# Side-chain substitutions in a minibinder against a receiver domain

The target is a putative response regulator receiver domain protein from Algoriphagus; the sequence shown may be one domain of it.

Target sequence: MAVGSNLKVVSIDDDRIQHILVKKRMQMVDPTIETISFDEPQNALEWLAENKAHLILMDLNFPELSGWELLLEIQKITETPLVILTGNISPFELQKKEEYPQVIRLLEKPISASHIEEIISQIVT

Starting minibinder, 86 residues: SKEEEAKKKAIEKFKKFVEKLRKKYGVKVDMKVVKLRPDKYEIIITFTDKKGKEVKFKFIVEEAMEDAPDIMKELEEEAEEVAKQQ

A model of the two together, with the target as the first chain:
């Protein structure tokens, strides 16, 4: 892993606890990573329209929007690599992921330090 | 198994903590455990204010629960906030 990567990671999840856990795990792996958290998908879309991120982490479940719909909107704005975090992975999600090359990983919560290390290595190579 | 017993202990720890928050702050807070699959559980803690507005906190049950202090800090901050609105 490159020391001092200075990566900018966008995290989209309507649950405040998840942002705290994601930020904690990112800091454990690389303290230079900046994690930018959005509770509301629309705010994330507005930010991504004006700014660049190196990685997007997103949940699939939002109160009034499916994560797959959000993914389609993100795809219109940026090519930034995307990781989906979900509580449980079903065959449907595994198959649907293949339709979206922007999605580089489908992971179950909670995200682990080893998964973050692998993802960072993939995007900085 | 040892893993299953550790997860049950973690669930009980949060259950007692939620009861403590309810007593200390006089707020409506409820906890439920959702079985996502045979060896994976999610805790959902819901705060409800006097107007019926809900705030939910969700997290996966882990054997060691290394994140428990951070989670408990956030739960107590929300209990305090809800209590101020009452």
């Amino acid at each position: 892993m490159a020391v001092g990567s200075n990566l900018k990671v966008v995290s989209i999840d309507d649950d405040r606890i998840q942002h705290i856990l994601v930020k904690k795990r990112m800091q454990m792996v690389d303290p230079t990573i900046e994690t930018i958290s959005f509770d509301e998908p629309q705010n994330a879309l507005e930010w991504l329209a004006e700014n660049k991120a190196h990685l997007i982490l997103m949940d699939l479940n939002f109160p009034e929007l499916s994560g797959w719909e959000l993914l389609l909107e993100i795809q219109k704005i940026t090519e930034t690599p995307l990781v989906i975090l979900t509580g449980n992975i079903s065959p449907f999600e595994l198959q649907k992921k293949e339709e979206y090359p922007q999605v580089i990983r489908l992971l179950e919560k909670p995200i682990s330090a080893s998964h973050i290390e692998e993802i960072i290595s993939q995007i900085v190579t | 198994s040892k893993e299953e017993e550790a997860k049950k202990k973690a669930i009980e720890k949060f259950k007692k903590f939620v009861e403590k928050l309810r007593k200390k702050y006089g707020v409506k807070v409820d906890m439920k455990v959702v079985k996502l699959r045979p060896d994976k559980y999610e805790i959902i803690i819901t705060f409800t204010d006097k107007k019926g507005k809900e705030v939910k906190f969700k997290f996966i049950v882990e054997e060691a629960m290394e994140d428990a202090p951070d989670i408990m800090k956030e739960l107590e901050e929300e209990a305090e906030e809800v209590a101020k609105q009452q």

The site has two parts. A target helix presents hydrophobic I17, I20 and L21, alongside polar Q18 and positively charged R16, K24 and R25, with D15 just before it. The neighboring patch comprises target loop residues G87, N88, I89, K109 and P110, and strand residue E108.

Nothing here was measured: all structures and all effects on binding are a model's predictions. Each variant is made from the parent, the best design so far, and compared with it. Residues belong to the binder unless marked as the target's.

## 1. D70W

D70W is predicted to be neutral. In helix 2, D70 forms a salt bridge with target K24, whereas tryptophan rests against that lysine. Packing may compensate for the lost charge pair, though other contacts shift too: E63 engages target Q18, L21 and P110, while K40 and K58 lose hydrogen bonds to target G87 and Q18, respectively. The starting design remains the parent.

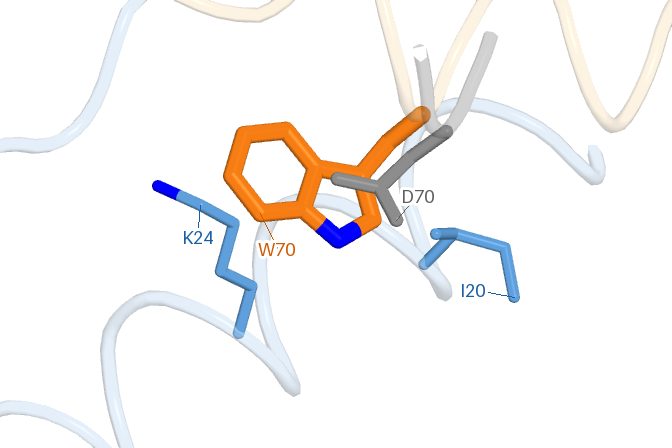
D70W beside target I20 and K24, with the old side chain gray, the new one orange and target residues blue. Only one of the repeated predictions is pictured each time, with dashes for its possible hydrogen bonds; the text counts only contacts that most of the models share.

## 2. D67V

D67V is predicted to weaken binding greatly. D67, in helix 2, lies against target L21 and forms salt bridges with target K24 and R25. Valine keeps only the leucine contact, and K58 and I60 each lose an interaction as well. Removing a carboxylate that pairs with two positive groups is the likely cost, and D67 is retained.

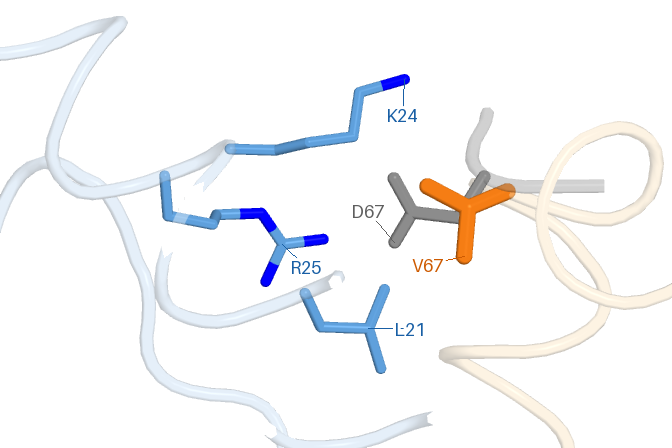
D67V with target L21, K24 and R25.

## 3. K20M+E81K+K84A

With K20M+E81K+K84A, predicted affinity increases. Position 20 is in helix 1 and the others are in helix 2; none touches the target consistently, before or after. E63 gains a hydrogen bond to target Q18 and packing against target L21 and P110, while K40 and K58 each lose a hydrogen bond. The same shifts accompany neutral D70W, so the contacts do not explain the gain. No substitution can be credited alone, and all three enter the new parent.

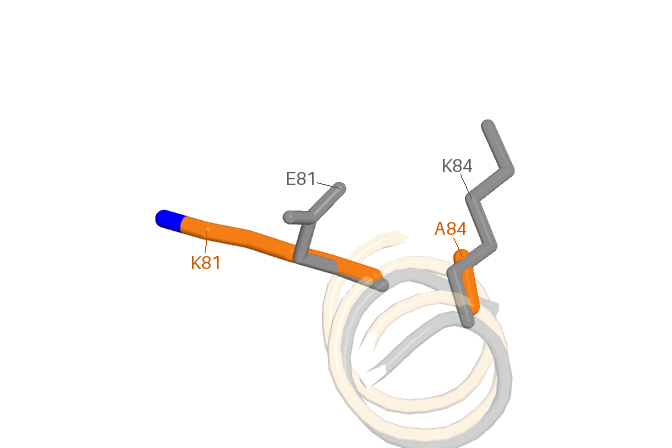
E81K and K84A, with no target residue near enough to draw.

## 4. L36S+K40D+F59D

L36S+K40D+F59D is computed to be highly unfavorable. In the parent, L36 in strand 1 meets target G87 and N88, and loop residue F59 grazes target I17 and Q18. K40, in strand 2, pairs with target E108 and hydrogen-bonds to the backbone of target K109.

The variant cannot be placed reliably on the target and is dropped. Aspartate at 40 might repel target E108, and aspartate at 59 would bring charge near a hydrophobic surface, but their effects cannot be separated from that of L36S.

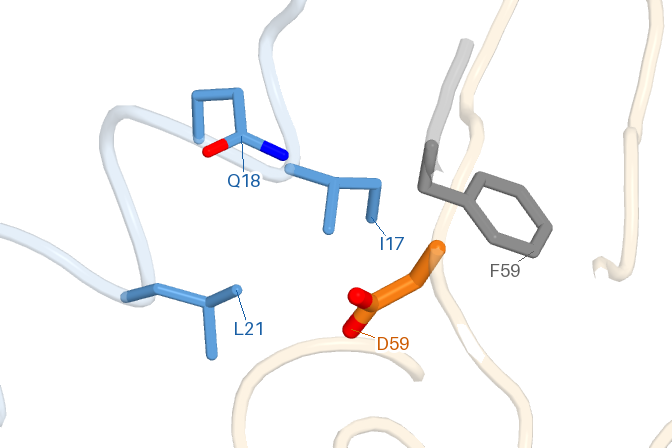
F59D with target I17, Q18 and L21.

## 5. E54K

E54K leaves predicted affinity about the same. Neither glutamate nor lysine at this strand 3 position makes a lasting target contact, which probably explains why a full charge reversal is tolerated. The parent is unchanged.

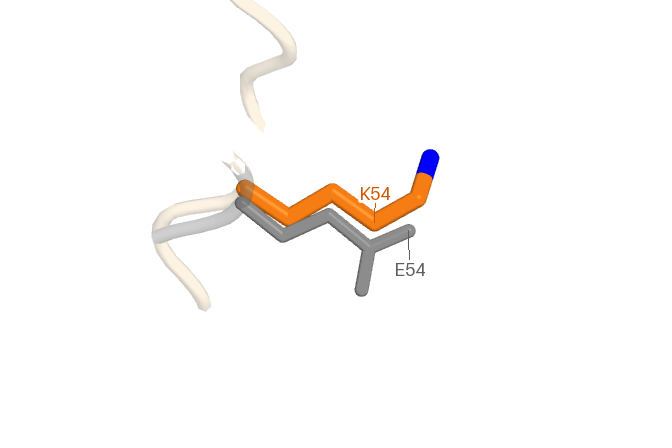
E54K, with no target residue close enough to show.

## 6. K58Y+E63H+E74W

K58Y+E63H+E74W is expected to reduce affinity sharply. The parent's loop residue K58 hydrogen-bonds through its backbone to target D15. In helix 2, E63 bonds to target Q18 and lies against target L21 and P110, while E74 pairs with target R16 and touches target I17 and I20.

No dependable bound arrangement emerges for the variant, which is set aside. Three new rings may be hard to accommodate together, but the result does not show which substitution is responsible.

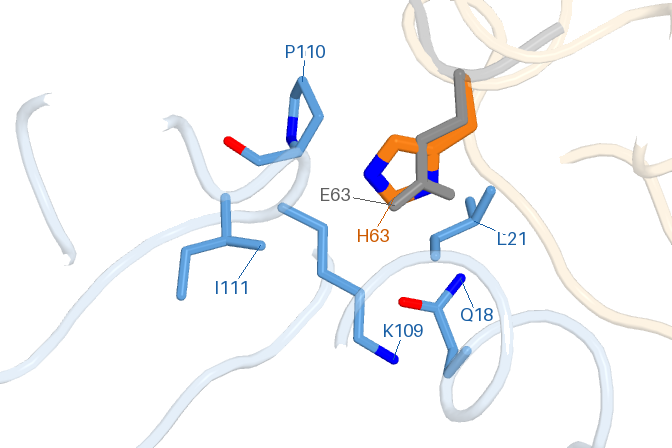
E63H, with the variant laid onto the parent's pose, beside target Q18, L21, K109, P110 and I111.

## 7. R37Y

R37Y is predicted to be deleterious. From strand 1, R37 forms a hydrogen bond with target N88 and a salt bridge with target E108. Tyrosine instead lies against target N88 and S90, and D70 adds packing with target K24. These contacts apparently fail to replace arginine's polar interactions, so R37 stays.

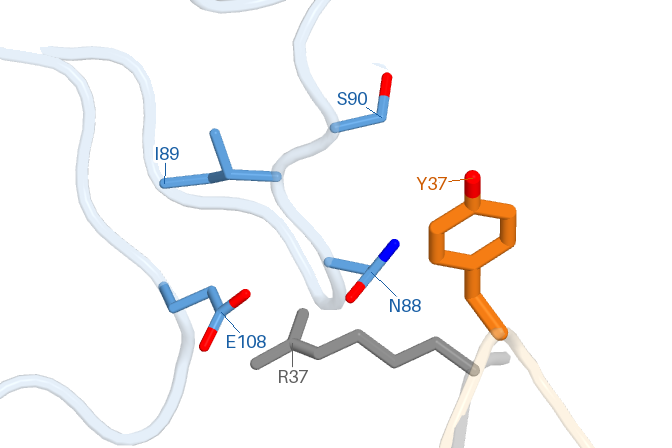
R37Y with target N88, I89, S90 and E108.

## 8. D67L

Predicted affinity decreases greatly with D67L. Leucine touches target L21 and K24 but cannot form the aspartate's two salt bridges, and E62 loses contact with target P110. Valine and leucine give similar outcomes despite their different shapes, suggesting that this helix 2 position needs negative charge more than hydrophobic surface. The parent keeps D67.

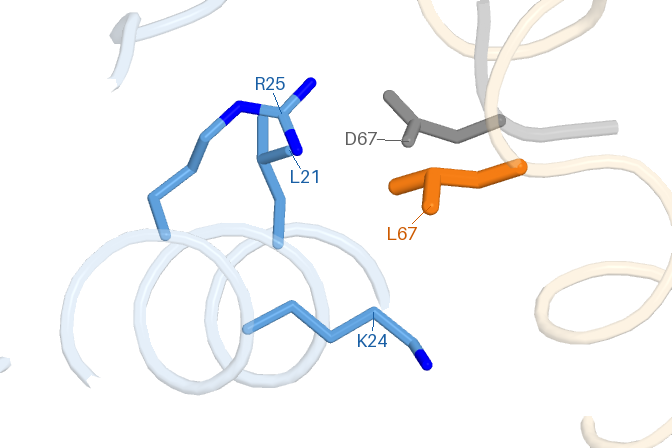
D67L with target L21, K24 and R25.

## 9. K56H

K56H is computed to be neutral. Lysine and histidine at this strand 3 position both merely brush target D15, so there seems to be little interaction to gain or lose. The substitution is not carried forward.

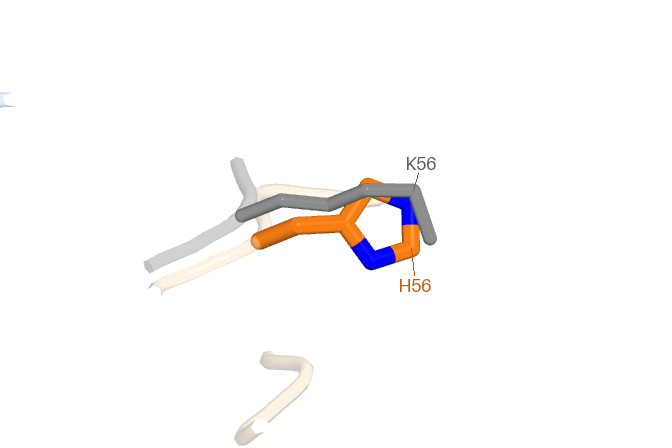
K56H, with no target residue within drawing distance.

## 10. E78Q

E78Q has little effect on predicted affinity. The salt bridge from E78 in helix 2 to target R16 becomes a hydrogen bond. Glutamine has similar reach and can still accept a bond from arginine, so a polar partner may suffice here. The parent retains E78.

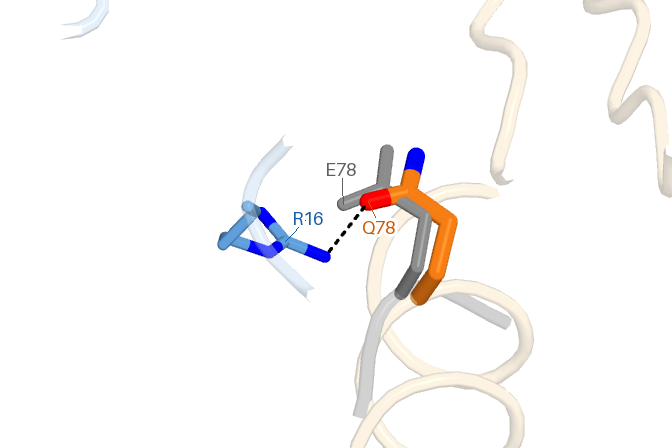
E78Q with target R16.

## 11. E74F

E74F is predicted to strengthen binding. Glutamate at this helix 2 position pairs with target R16 but also lies against hydrophobic target I17 and I20. Phenylalanine gives up the salt bridge and packs against all three, while I71 gains contact with target L21.

The ring probably suits the isoleucines better than a carboxylate, which is costly to shield from water, and target R16 still has E78 as a partner. Tryptophan at 74 in variant 6 is larger and comes with two other substitutions, so it is no clean test of this idea. E74F joins the parent.

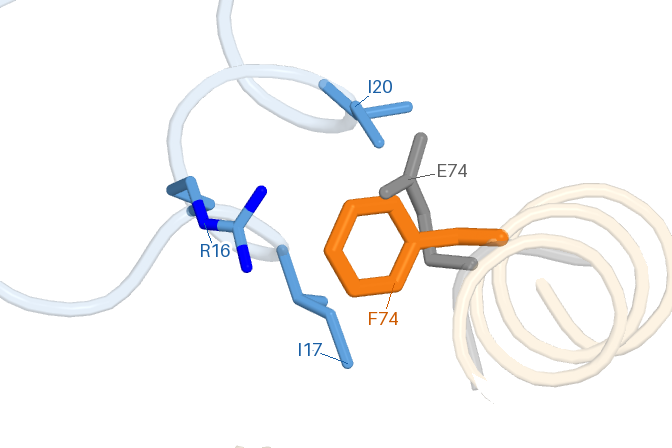
E74F with target R16, I17 and I20.

## 12. R37P+F57I+F74R

R37P+F57I+F74R is predicted to be strongly deleterious. In the parent, R37 engages target N88 and E108, while F57 in strand 3 and F74 both cover target R16 and I17. The variant has no reliable placement, so its contacts are unknown. Proline removes arginine's polar group and may disrupt strand 1, isoleucine offers less surface than phenylalanine, and R74 could repel target R16. Any of these may contribute, and none is kept.

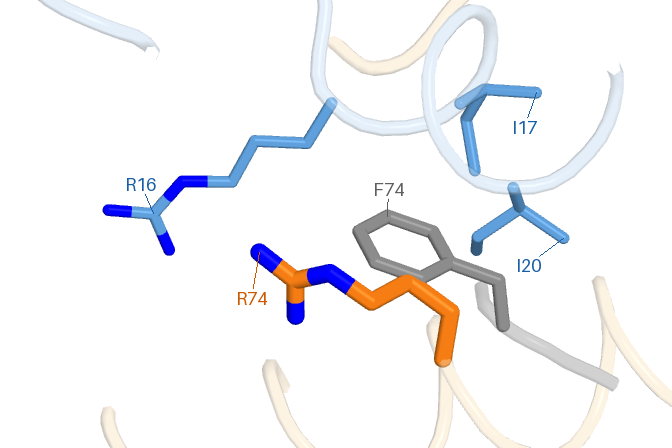
F74R with target R16, I17 and I20.

## 13. L36Y+F59W+E78I

A large fall in predicted affinity follows L36Y+F59W+E78I. Position 36 exchanges packing against target N88 for a glancing contact with target G87. W59 still touches target I17, while I78 loses the salt bridge and only skims target R16.

Elsewhere, E62 gains a salt bridge to target R25 and E66 a backbone hydrogen bond to target K24. However, K40 loses its bond to target K109, and E63 its packing against target L21 and P110. This suggests a shifted interface, with no single cause identifiable. The parent stands.

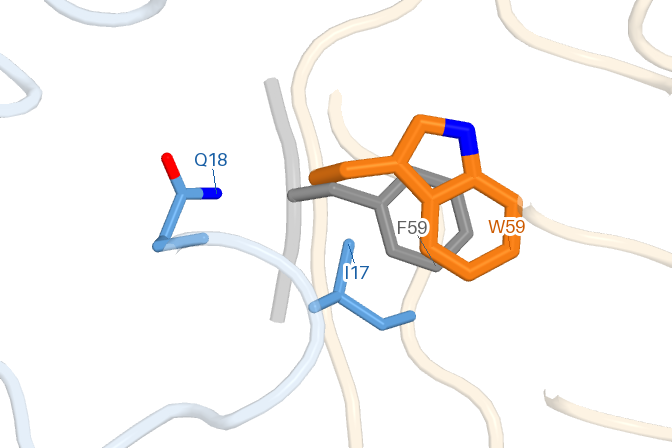
F59W with target I17 and Q18.

## 14. F59P

F59P is expected to enhance affinity. Both phenylalanine and proline at this loop position rest against target I17, so the contacts do not account for the difference. Proline restricts backbone motion and may hold the loop in a shape suited to the site. This variant becomes the parent.

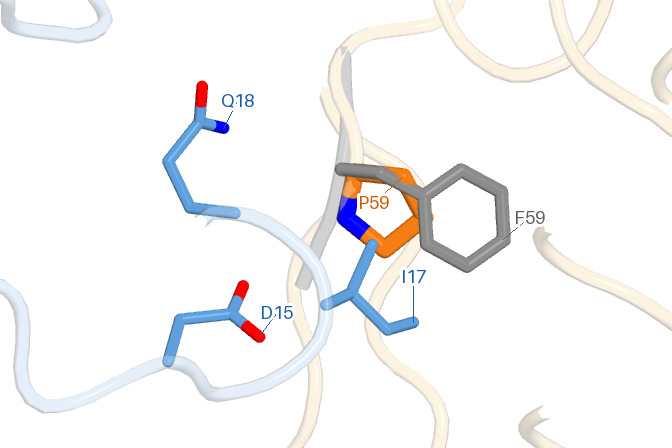
F59P with target D15, I17 and Q18.

## 15. E63Q

E63Q is predicted to leave binding essentially unchanged. Glutamine preserves the hydrogen bond from helix 2 to target Q18 and the packing against target L21 and P110. Shape and hydrogen bonding therefore seem to matter more here than charge. E63 is retained.

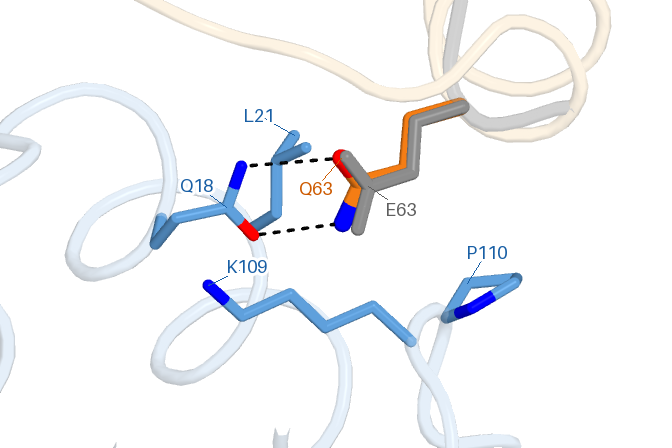
E63Q with target Q18, L21, K109 and P110.

## 16. F57W

For F57W, the computed effect is neutral. The larger ring on strand 3 keeps contact with target R16 and I17 and also reaches target D15. Meanwhile, L75 loses contact with target I17 and E78 loses its salt bridge to target R16. Gains and losses may cancel, and F57 stays.

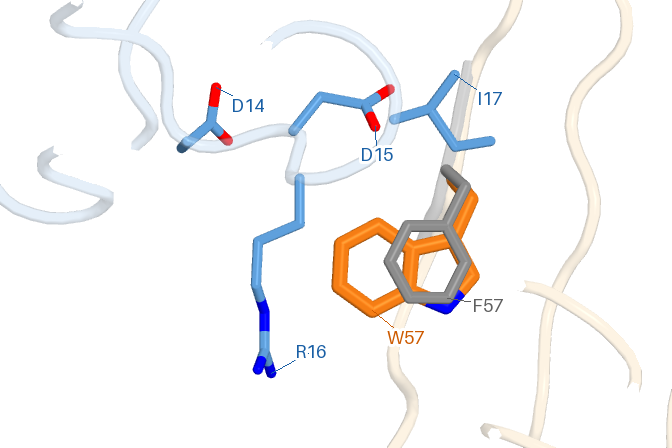
F57W with target D14, D15, R16 and I17.

## The final design

The best design is variant 14, carrying K20M+F59P+E74F+E81K+K84A. It is computed to be far more favorable than the starting design, and its interface is predicted with confidence.

Final sequence: SKEEEAKKKAIEKFKKFVEMLRKKYGVKVDMKVVKLRPDKYEIIITFTDKKGKEVKFKPIVEEAMEDAPDIMKFLEEEAEKVAAQQ

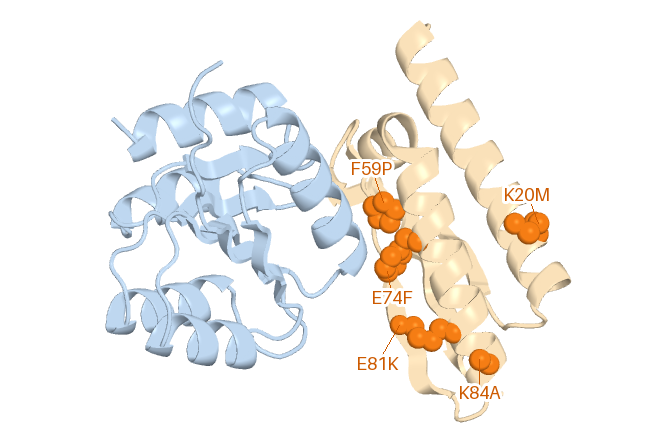
The final complex, with the target pale blue, the binder pale orange and side chains that differ from the start as orange spheres.

## What this target wants from a binder

The predictions favor a hydrophobic center around target I17, I20 and L21, supplied by F57, P59, I71, F74 and L75. Phenylalanine at 74 and proline at 59 each improve predicted affinity as single substitutions.

Around that center, they favor particular charge pairs: aspartate at 67 facing target K24 and R25, and arginine at 37 facing target E108 and N88. K40 also pairs with target E108, though its contribution is never isolated. At 63 and 78, either glutamate or glutamine serves, and position 70 tolerates trading its salt bridge for packing. K20M+E81K+K84A is favored as a group for unclear reasons, even though K81 ends up near the like charge of target R16.

The predictions argue against hydrophobic replacements for D67 and against tyrosine at 37. They also disfavor all three combinations that remove a reliable bound arrangement, and L36Y+F59W+E78I, each of which changes three interface residues at once. Overall, they favor nonpolar side chains over the target's isoleucines, with complementary charges preserved on the flanks.